Student: The target is a DUF3489 domain-containing protein from Rhodospirillales: MAPPPEKKDRRPRDSKQAQLIAMLKRPQGASINEIVSSFGWLPRTARGAIAGALKKKLGLNIVSEKIDSRRIYRIKE

The starting antibody Fv, numbered sequentially along each chain, is: VH: EVQLLESGGGLVQPGGSLRLSCAASGFTFGNDAIMWVRQAPGKGLEWVSGIYVRDDIIVYADSVKGRFTISRDNSKNTLYLQMNSLRAEDTAVYYCAYQKDPETDPRGIDIWGQGTMVTVSS VL: DIQMTQSPSTLSASVGDRVTITCRASQSVKDYFAWYQQKPGKAPKLLIYKASSLASGVPSRFSGSGSGTEFTLTISSLQPDDFATYYCQQSYKIPTFGQGTKVEIK

Computed backbone of the complex, before any changes:
């Protein structure tokens, strides 16, 4: 019997990656602080996920800009 | 000489509060991490909270979220830990600790203070 | 939270012995991993960072290996100064330490 039709198409680890993608697709994007808080990661881990997993491996177009002294990351379609 | 010196420990009853200080000498904080690590008597090490200076990001261990507040004063090279709603399991030596450049050259926690004892007892 | 489990909890050894301590993480921490030495009444001292890099001033008889979930600290020839407790630590998520390994004189 196949696994459930996957309302989500990902395993638990991939589920955190999917959650990160969803955060960065929001109109307001996300700061490293928000990502750290949401996932229990350290800043190095959060930046590694953006640069390595999302940008390099998945090829996502990730931009950032400084807003109110914080860097906000977003996925640009 | 590079040193961290903790102060503010003592005896307090459950539900009470204490504020710990950590004075830095011989260096100034930069793109680094400064943090508190504790050790209950006869037990192992437990990371409590840290400030990652690059983005002023604060992280807490789940055991202290909502009760402890970490902060710093760069003009005095001082790290603080405000501890509220203290419990017996918070009894420990509290170390101030420092990690240079945790993102580009993460060398672990290489500078430690000598610790200050906090005892939470009825 | 990532649990770090050290083995053994206590180890008796003689000067000159080769000592090996292992640490297992409950999930991958990549190379976000360090070893510390602690003597009674003293703060911990960093030995190894990034799983295998020797910290400044640490003797070359100390070495670290591993990645992901399995890590090893080796002391190639134990010296009197090495009788201490050793802790592993991950920094992939909120940092957590192993329970410690006490190395005692036989």
């Amino acid at each position: 019997m196949a696994p459930p039709p996957e309302k989500k198409d990902r395993r638990p680890r991939d589920s955190k990656q999917a959650q990160l993608i969803a955060m960065l697709k929001r109109p307001q994007g996300a700061s490293i602080n928000e990502i750290v808080s949401s996932f229990g990661w350290l800043p190095r881990t959060a930046r590694g996920a953006i640069a390595g997993a999302l940008k390099k491996k998945l090829g996502l177009n990730i931009v950032s800009e400084k807003i109110d002294s914080r860097r906000i990351y977003r996925i640009k379609e | 000489e590079v040193q961290l010196l903790e102060s503010g420990g003592g005896l307090v009853q459950p539900g009470g509060s204490l504020r710990l200080s950590c004075a830095a000498s011989g260096f100034t904080f930069g793109n680094d991490a400064i943090m508190w690590v504790r050790q209950a008597p006869g037990k192992g090490l437990e990371w409590v909270s840290g400030i990652y200076v690059r983005d002023d990001i604060i992280v807490y261990a789940d055991s202290v979220k909502g009760r402890f507040t970490i902060s710093r004063d760069n003009s005095k090279n001082t790290l603080y830990l405000q501890m509220n709603s203290l419990r017996a399991e918070d009894t420990a030596v509290y170390y101030c600790a420092y990690q240079k450049d945790p993102e580009t050259d993460p060398r672990g926690i290489d500078i430690w203070g000598q610790g200050t004892m906090v005892t939470v007892s009825s | 939270d990532i649990q770090m489990t050290q083995s053994p909890s206590t180890l008796s050894a003689s000067v000159g012995d080769r000592v090996t301590i292992t640490c297992r993480a409950s999930q991958s921490v990549k190379d976000y991993f360090a070893w510390y030495q602690q003597k009674p009444g003293k703060a911990p001292k960093l030995l190894i960072y990034k799983a295998s890099s020797l910290a400044s001033g640490v003797p070359s008889r100390f070495s670290g290996s591993g990645s992901g979930t399995e890590f090893t600290l080796t002391i190639s020839s134990l010296q009197p100064d090495d009788f201490a407790t050793y802790y592993c630590q991950q920094s992939y998520k909120i940092p957590t330490f192993g329970q410690g390994t006490k190395v005692e004189i036989k």

Tutor: All structures here are computed, and every verdict on binding is a prediction from a modeled interface, not a measurement.

Student: What does the first trial, heavy-chain D55T + light-chain I94T, do?

Tutor: D55, in CDR-H2, forms a salt bridge with target R47, while I94, in CDR-L3, grazes target G40. The pair is predicted to weaken binding greatly, and no reliable complex emerges. Threonine cannot replace the negative charge facing R47, a plausible cause, though neither mutation is tested alone.

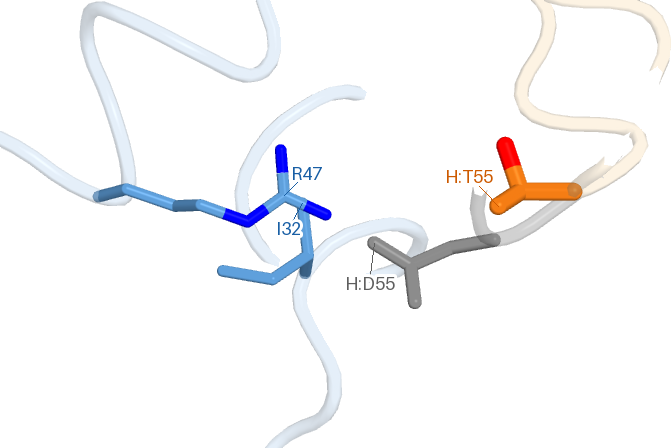
Heavy-chain D55T near target I32 and R47, with the old side chain gray, the new one orange and target residues blue. In every panel, a dashed line is a polar contact in that particular model; some don't hold up in repeat predictions, and the text doesn't count them.

Student: What about heavy-chain Y52I + light-chain I94L?

Tutor: Y52, in CDR-H2, rests against target L42 and P43, and I94 has only its faint touch on G40. Computed binding goes down sharply, with no dependable placement. Isoleucine may be a poor substitute for a flat ring against that nonpolar patch.

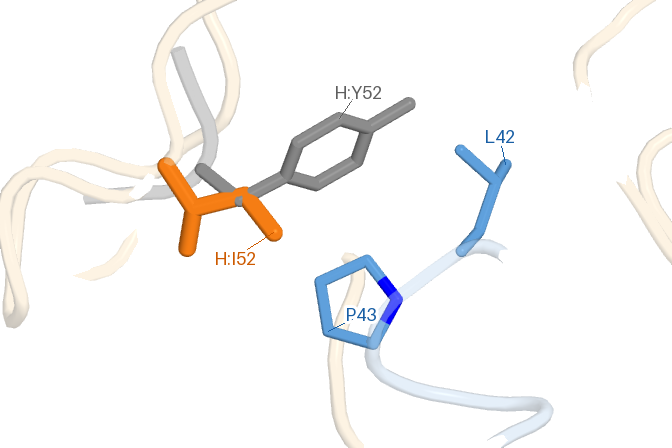
Heavy-chain Y52I, overlaid on the earlier design's pose, beside target L42 and P43.

Student: And heavy-chain Y52L + light-chain K93Y + I94Q?

Tutor: Besides Y52 and I94, this changes K93, which lies against target W41 and near the similarly charged K16. The variant ranks far lower, and its position is uncertain. Any relief from removing that repulsion is apparently outweighed, perhaps by losing the ring at 52.

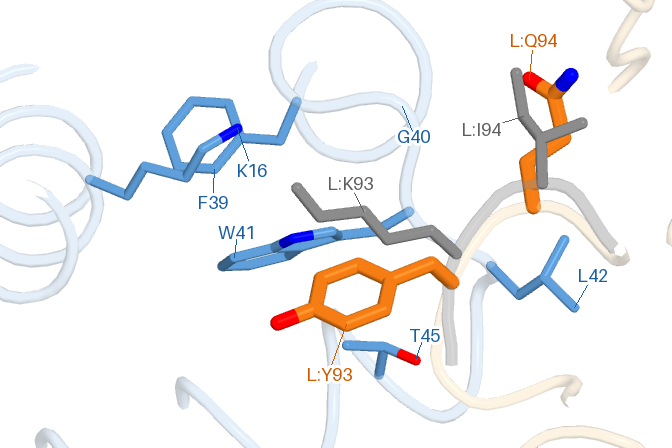
Light-chain K93Y + I94Q, overlaid on the earlier design's pose, with target K16, F39, G40, W41, L42 and T45.

Student: How does light-chain S91E + Y92F fare?

Tutor: In CDR-L3, S91 brushes target L42 and T45, while Y92 leans on T45 and makes a backbone hydrogen bond to it. This comes out far ahead in the prediction and becomes the best design so far.

F92 keeps those contacts, adds packing against target W41, and forms a backbone-to-backbone hydrogen bond with L42. E91 brings negative charge near target R44, though it touches only lightly. Heavy-chain D101 gains packing and a salt bridge with R44, and K100 a backbone hydrogen bond to it, while E103 stops pressing on R47. The interface seems to settle better around R44, but the mutations share the credit.

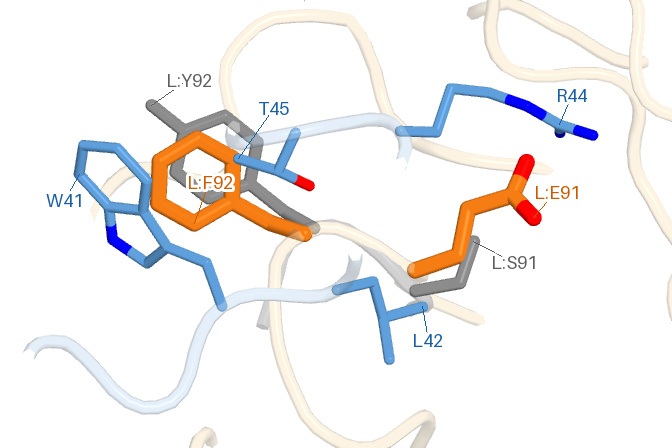
Light-chain S91E + Y92F with target W41, L42, R44 and T45.

Student: Building on that, what of heavy-chain P102T + T104D + D105N?

Tutor: In CDR-H3, P102 skims target R44, T104 sits against R47 and G48, and D105 makes a backbone hydrogen bond to R44. Computed binding is essentially unchanged, so these are not kept. T102 gains a backbone hydrogen bond to R47 and N105 preserves the one to R44, but D104 makes only glancing contacts and D101 loses its packing against R44. Gains and losses may cancel.

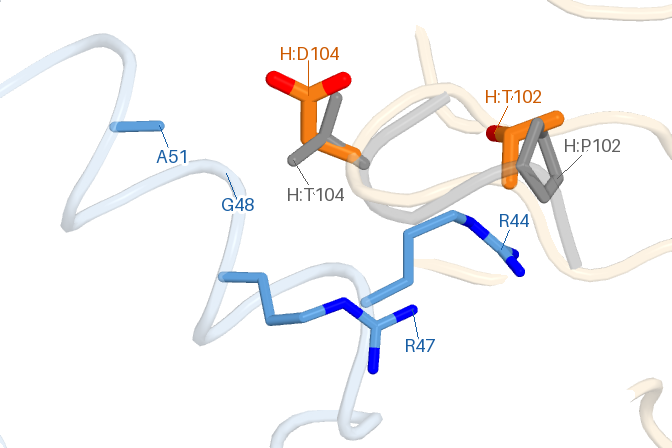
Heavy-chain P102T + T104D with target R44, R47, G48 and A51.

Student: What happens with heavy-chain Y52F + I57R + P102T?

Tutor: Y52 covers target L42 and P43, I57 nestles against I32, N33 and P43, and P102 skims R44. The design falls far behind in the prediction, without a trustworthy arrangement. A long, charged arginine probably suits that largely nonpolar spot poorly, although the tyrosine's missing hydroxyl could also matter.

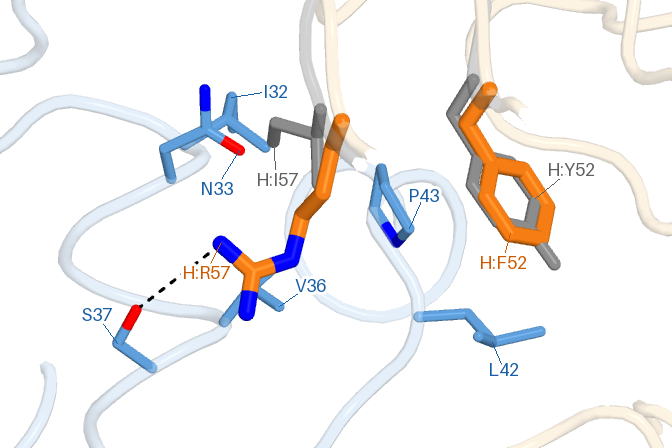
Heavy-chain Y52F + I57R with target I32, N33, V36, S37, L42 and P43.

Student: And heavy-chain Y52M + R54Y?

Tutor: Y52 has the same contacts, and R54 lies along target R47 despite their shared positive charge. This ranks much lower, with no settled binding mode. Flexible methionine may not reproduce the tyrosine's fit, and R54's contact may be useful in itself.

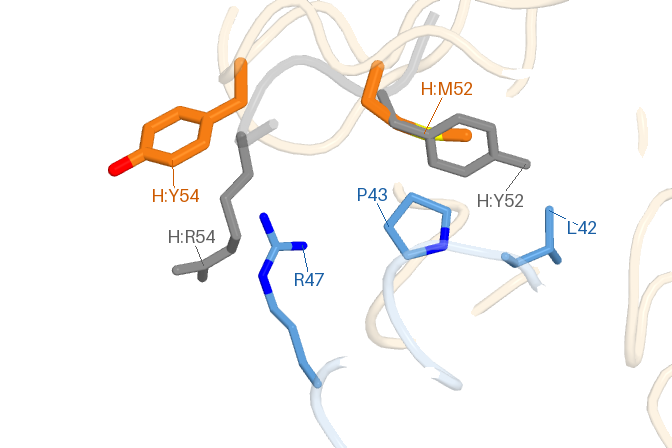
Heavy-chain Y52M + R54Y with target L42, P43 and R47.

Student: What about heavy-chain R54L + light-chain Y32L?

Tutor: R54 flanks target R47, and Y32, in CDR-L1, rests on T45. Computed binding drops steeply. L54 hardly reaches R47, and L32 meets R44 instead of T45. Heavy-chain E103 gains contact with P43 and a salt bridge to R47, but D55 leaves I32, K100 loses its hydrogen bond to R44, and D101 its packing there. The smaller side chains seem to let the interface shift unfavorably.

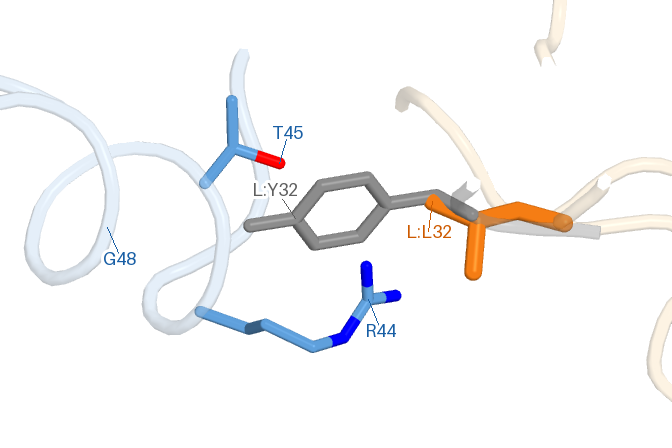
Light-chain Y32L with target R44, T45 and G48.

Student: How about heavy-chain D55L + I57T + light-chain F92I?

Tutor: D55 pairs with target R47 and touches I32 and P43, I57 meets I32, N33 and P43, and F92 contacts W41, L42 and T45. The combination is predicted to weaken binding severely, and the model cannot place it reliably. A charge, some nonpolar surface and a ring disappear together, so any of them could be responsible.

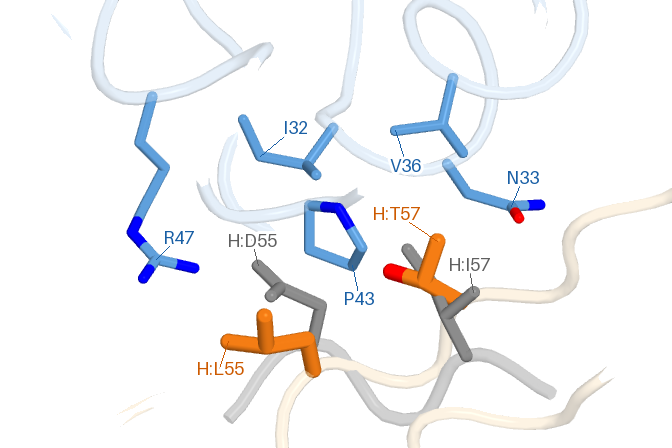
Heavy-chain D55L + I57T with target I32, N33, V36, P43 and R47.

Student: What does heavy-chain R54D + D101Q + T104Y do?

Tutor: R54 lies along target R47, D101 forms salt bridges with R44 and R47, and T104 touches R47 and G48. It comes out far behind in the prediction. D54 does pair with R47, Y104 extends to A51, heavy-chain V59 meets L42, and Q99 hydrogen-bonds to R44. But Q101 has no lasting contact, and K100 loses its bond to R44. Neutralizing the acid that serves both arginines probably costs more than the rest gains.

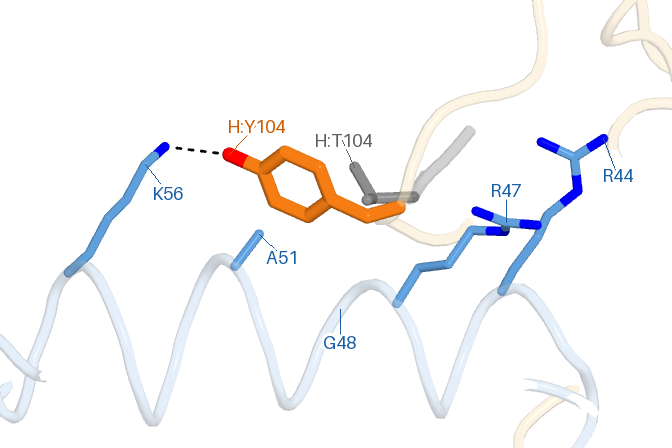
Heavy-chain T104Y with target R44, R47, G48, A51 and K56.

Student: And heavy-chain T104D + light-chain F92L?

Tutor: T104 sits against target R47 and G48, and F92 against W41 and T45, with backbone bonds to L42 and T45. The variant ranks far lower. D104 has no persistent contact, and L92 keeps only the hydrogen bond to T45. Heavy-chain R54, K100 and D101 also lose contacts with the target's arginines. T104D was tolerated earlier in other company, which casts suspicion on losing the ring at 92.

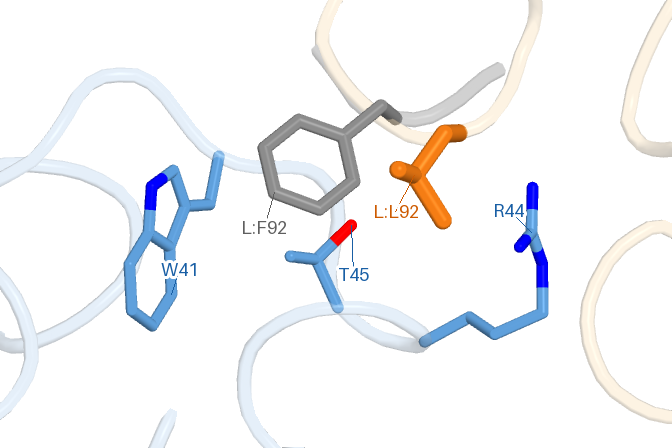
Light-chain F92L with target W41, R44 and T45.

Student: What of heavy-chain V59D + light-chain F92Y?

Tutor: V59 lightly touches target L42, and F92 lies against W41 and T45. Computed binding goes down a long way, leaving the docking uncertain. Tyrosine at 92 was compatible with a complex in the starting design, so a charge beside nonpolar L42 is a suspect, though the restored hydroxyl may contribute.

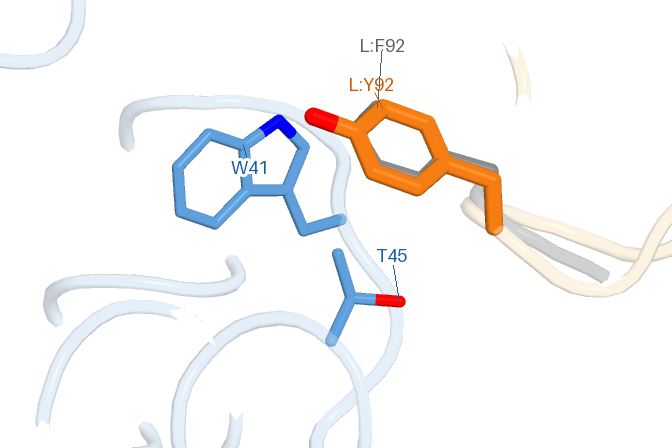
Light-chain F92Y, overlaid on the earlier design's pose, with target W41 and T45.

Student: How does heavy-chain A33D + T104Y + light-chain E91D do?

Tutor: A33, in CDR-H1, has no regular target contact, T104 touches R47 and G48, and E91 grazes L42, R44 and T45. This is predicted to strengthen binding and becomes the best design so far. D33 and D91 each form a salt bridge with target R44, while Y104 lies against R47 and A51. Surrounding R44 with acids is a likely benefit. T104Y also appeared in a variant that ranked far lower, so its own contribution is unclear.

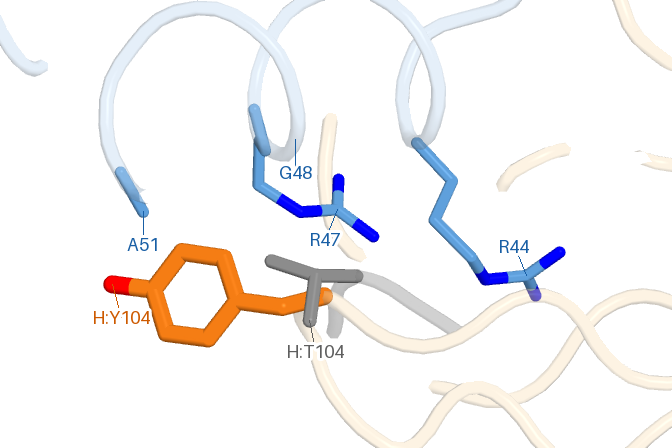
Heavy-chain T104Y with target R44, R47, G48 and A51.

Student: From there, what about heavy-chain D33Q + K100D + D105H?

Tutor: All three face target R44: D33 through a salt bridge, K100 with a slight touch, and D105 through a backbone hydrogen bond. The design ranks much lower and finds no convincing orientation. The new acid at 100 does not rescue it, suggesting that the placement of charge matters.

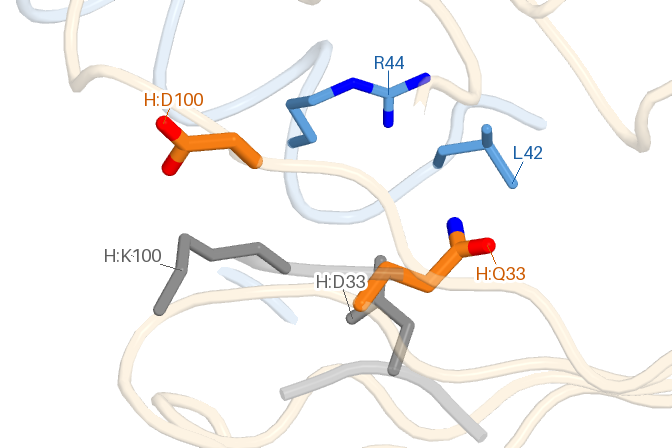
Heavy-chain D33Q + K100D with target L42 and R44.

Student: And heavy-chain Y52I + light-chain D91F?

Tutor: Y52 covers target L42 and P43, and D91 pairs with R44. Computed binding falls heavily, with no credible complex. Phenylalanine cannot form that salt bridge and may crowd the site, while replacing Y52 again accompanies a large loss.

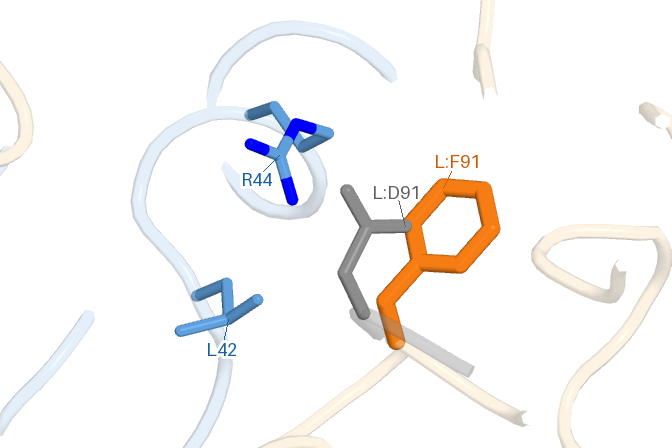
Light-chain D91F with target L42 and R44.

Student: What happens with heavy-chain D101A + E103W + light-chain P95Y?

Tutor: D101 bridges target R44 and R47, E103 makes a backbone hydrogen bond to R47, and P95 rests against L42. This lands far behind in the prediction, with its placement unresolved. Removing acids near the arginines while adding bulky rings probably harms both charge pairing and fit.

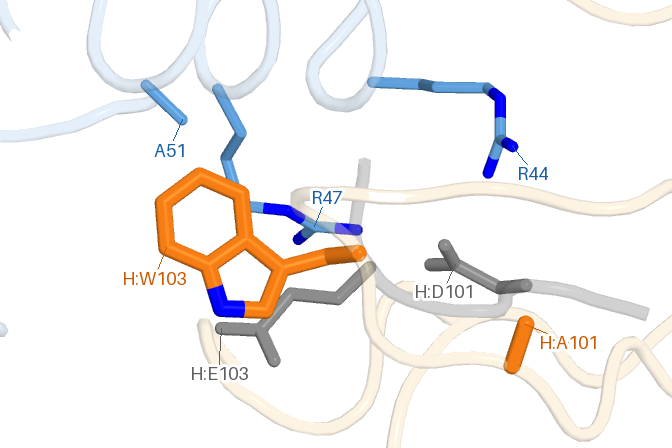
Heavy-chain D101A + E103W with target R44, R47 and A51.

Student: What about heavy-chain P102D + light-chain D91E?

Tutor: P102 skims target R44, and D91 forms a salt bridge with it. The variant ranks about level, so the best design so far stays. E91 keeps the salt bridge, and D102 remains peripheral. Either acid seems workable at 91 in this setting.

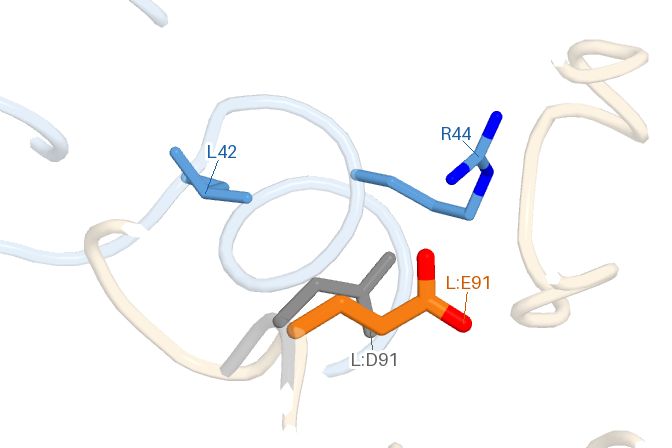
Light-chain D91E with target L42 and R44.

Student: Which design is best overall?

Tutor: The one carrying heavy-chain A33D + T104Y and light-chain S91D + Y92F. It ranks far above the start, with a moderately confident predicted interface: VH: EVQLLESGGGLVQPGGSLRLSCAASGFTFGNDDIMWVRQAPGKGLEWVSGIYVRDDIIVYADSVKGRFTISRDNSKNTLYLQMNSLRAEDTAVYYCAYQKDPEYDPRGIDIWGQGTMVTVSS VL: DIQMTQSPSTLSASVGDRVTITCRASQSVKDYFAWYQQKPGKAPKLLIYKASSLASGVPSRFSGSGSGTEFTLTISSLQPDDFATYYCQQDFKIPTFGQGTKVEIK

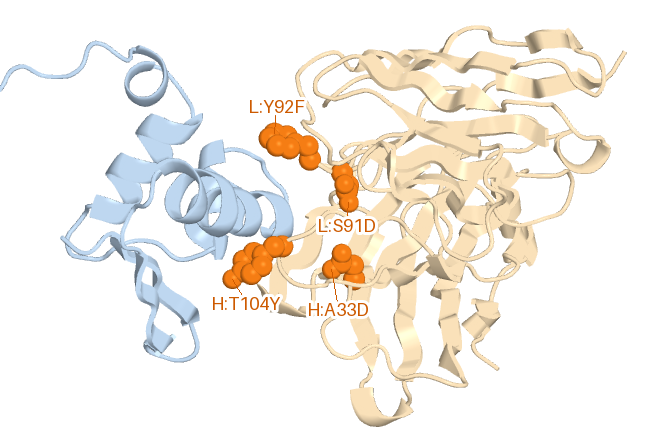
The whole final complex, with the target pale blue, the binder pale orange and side chains that differ from the start as orange spheres.

Student: So what does this target want from a binder?

Tutor: The predictions favor well-placed acids around its helical arginines: heavy-chain D33 and light-chain D91 or E91 at R44, heavy-chain D55 at R47, and heavy-chain D101 reaching both. They also favor rings and nonpolar side chains along target W41, L42, P43 and T45: heavy-chain Y52 and I57, and light-chain Y32, F92 and P95. Heavy-chain Y104 fits against R47 and A51, while 102 appears tolerant.

They disfavor neutralizing those acids, replacing the rings with aliphatic side chains, and putting charges at heavy-chain 57 or 59. Every variant replacing heavy-chain Y52 or R54 ranks far lower, despite R54's like-charged neighbor. Since mutations always come in combinations, each single-position preference remains an inference.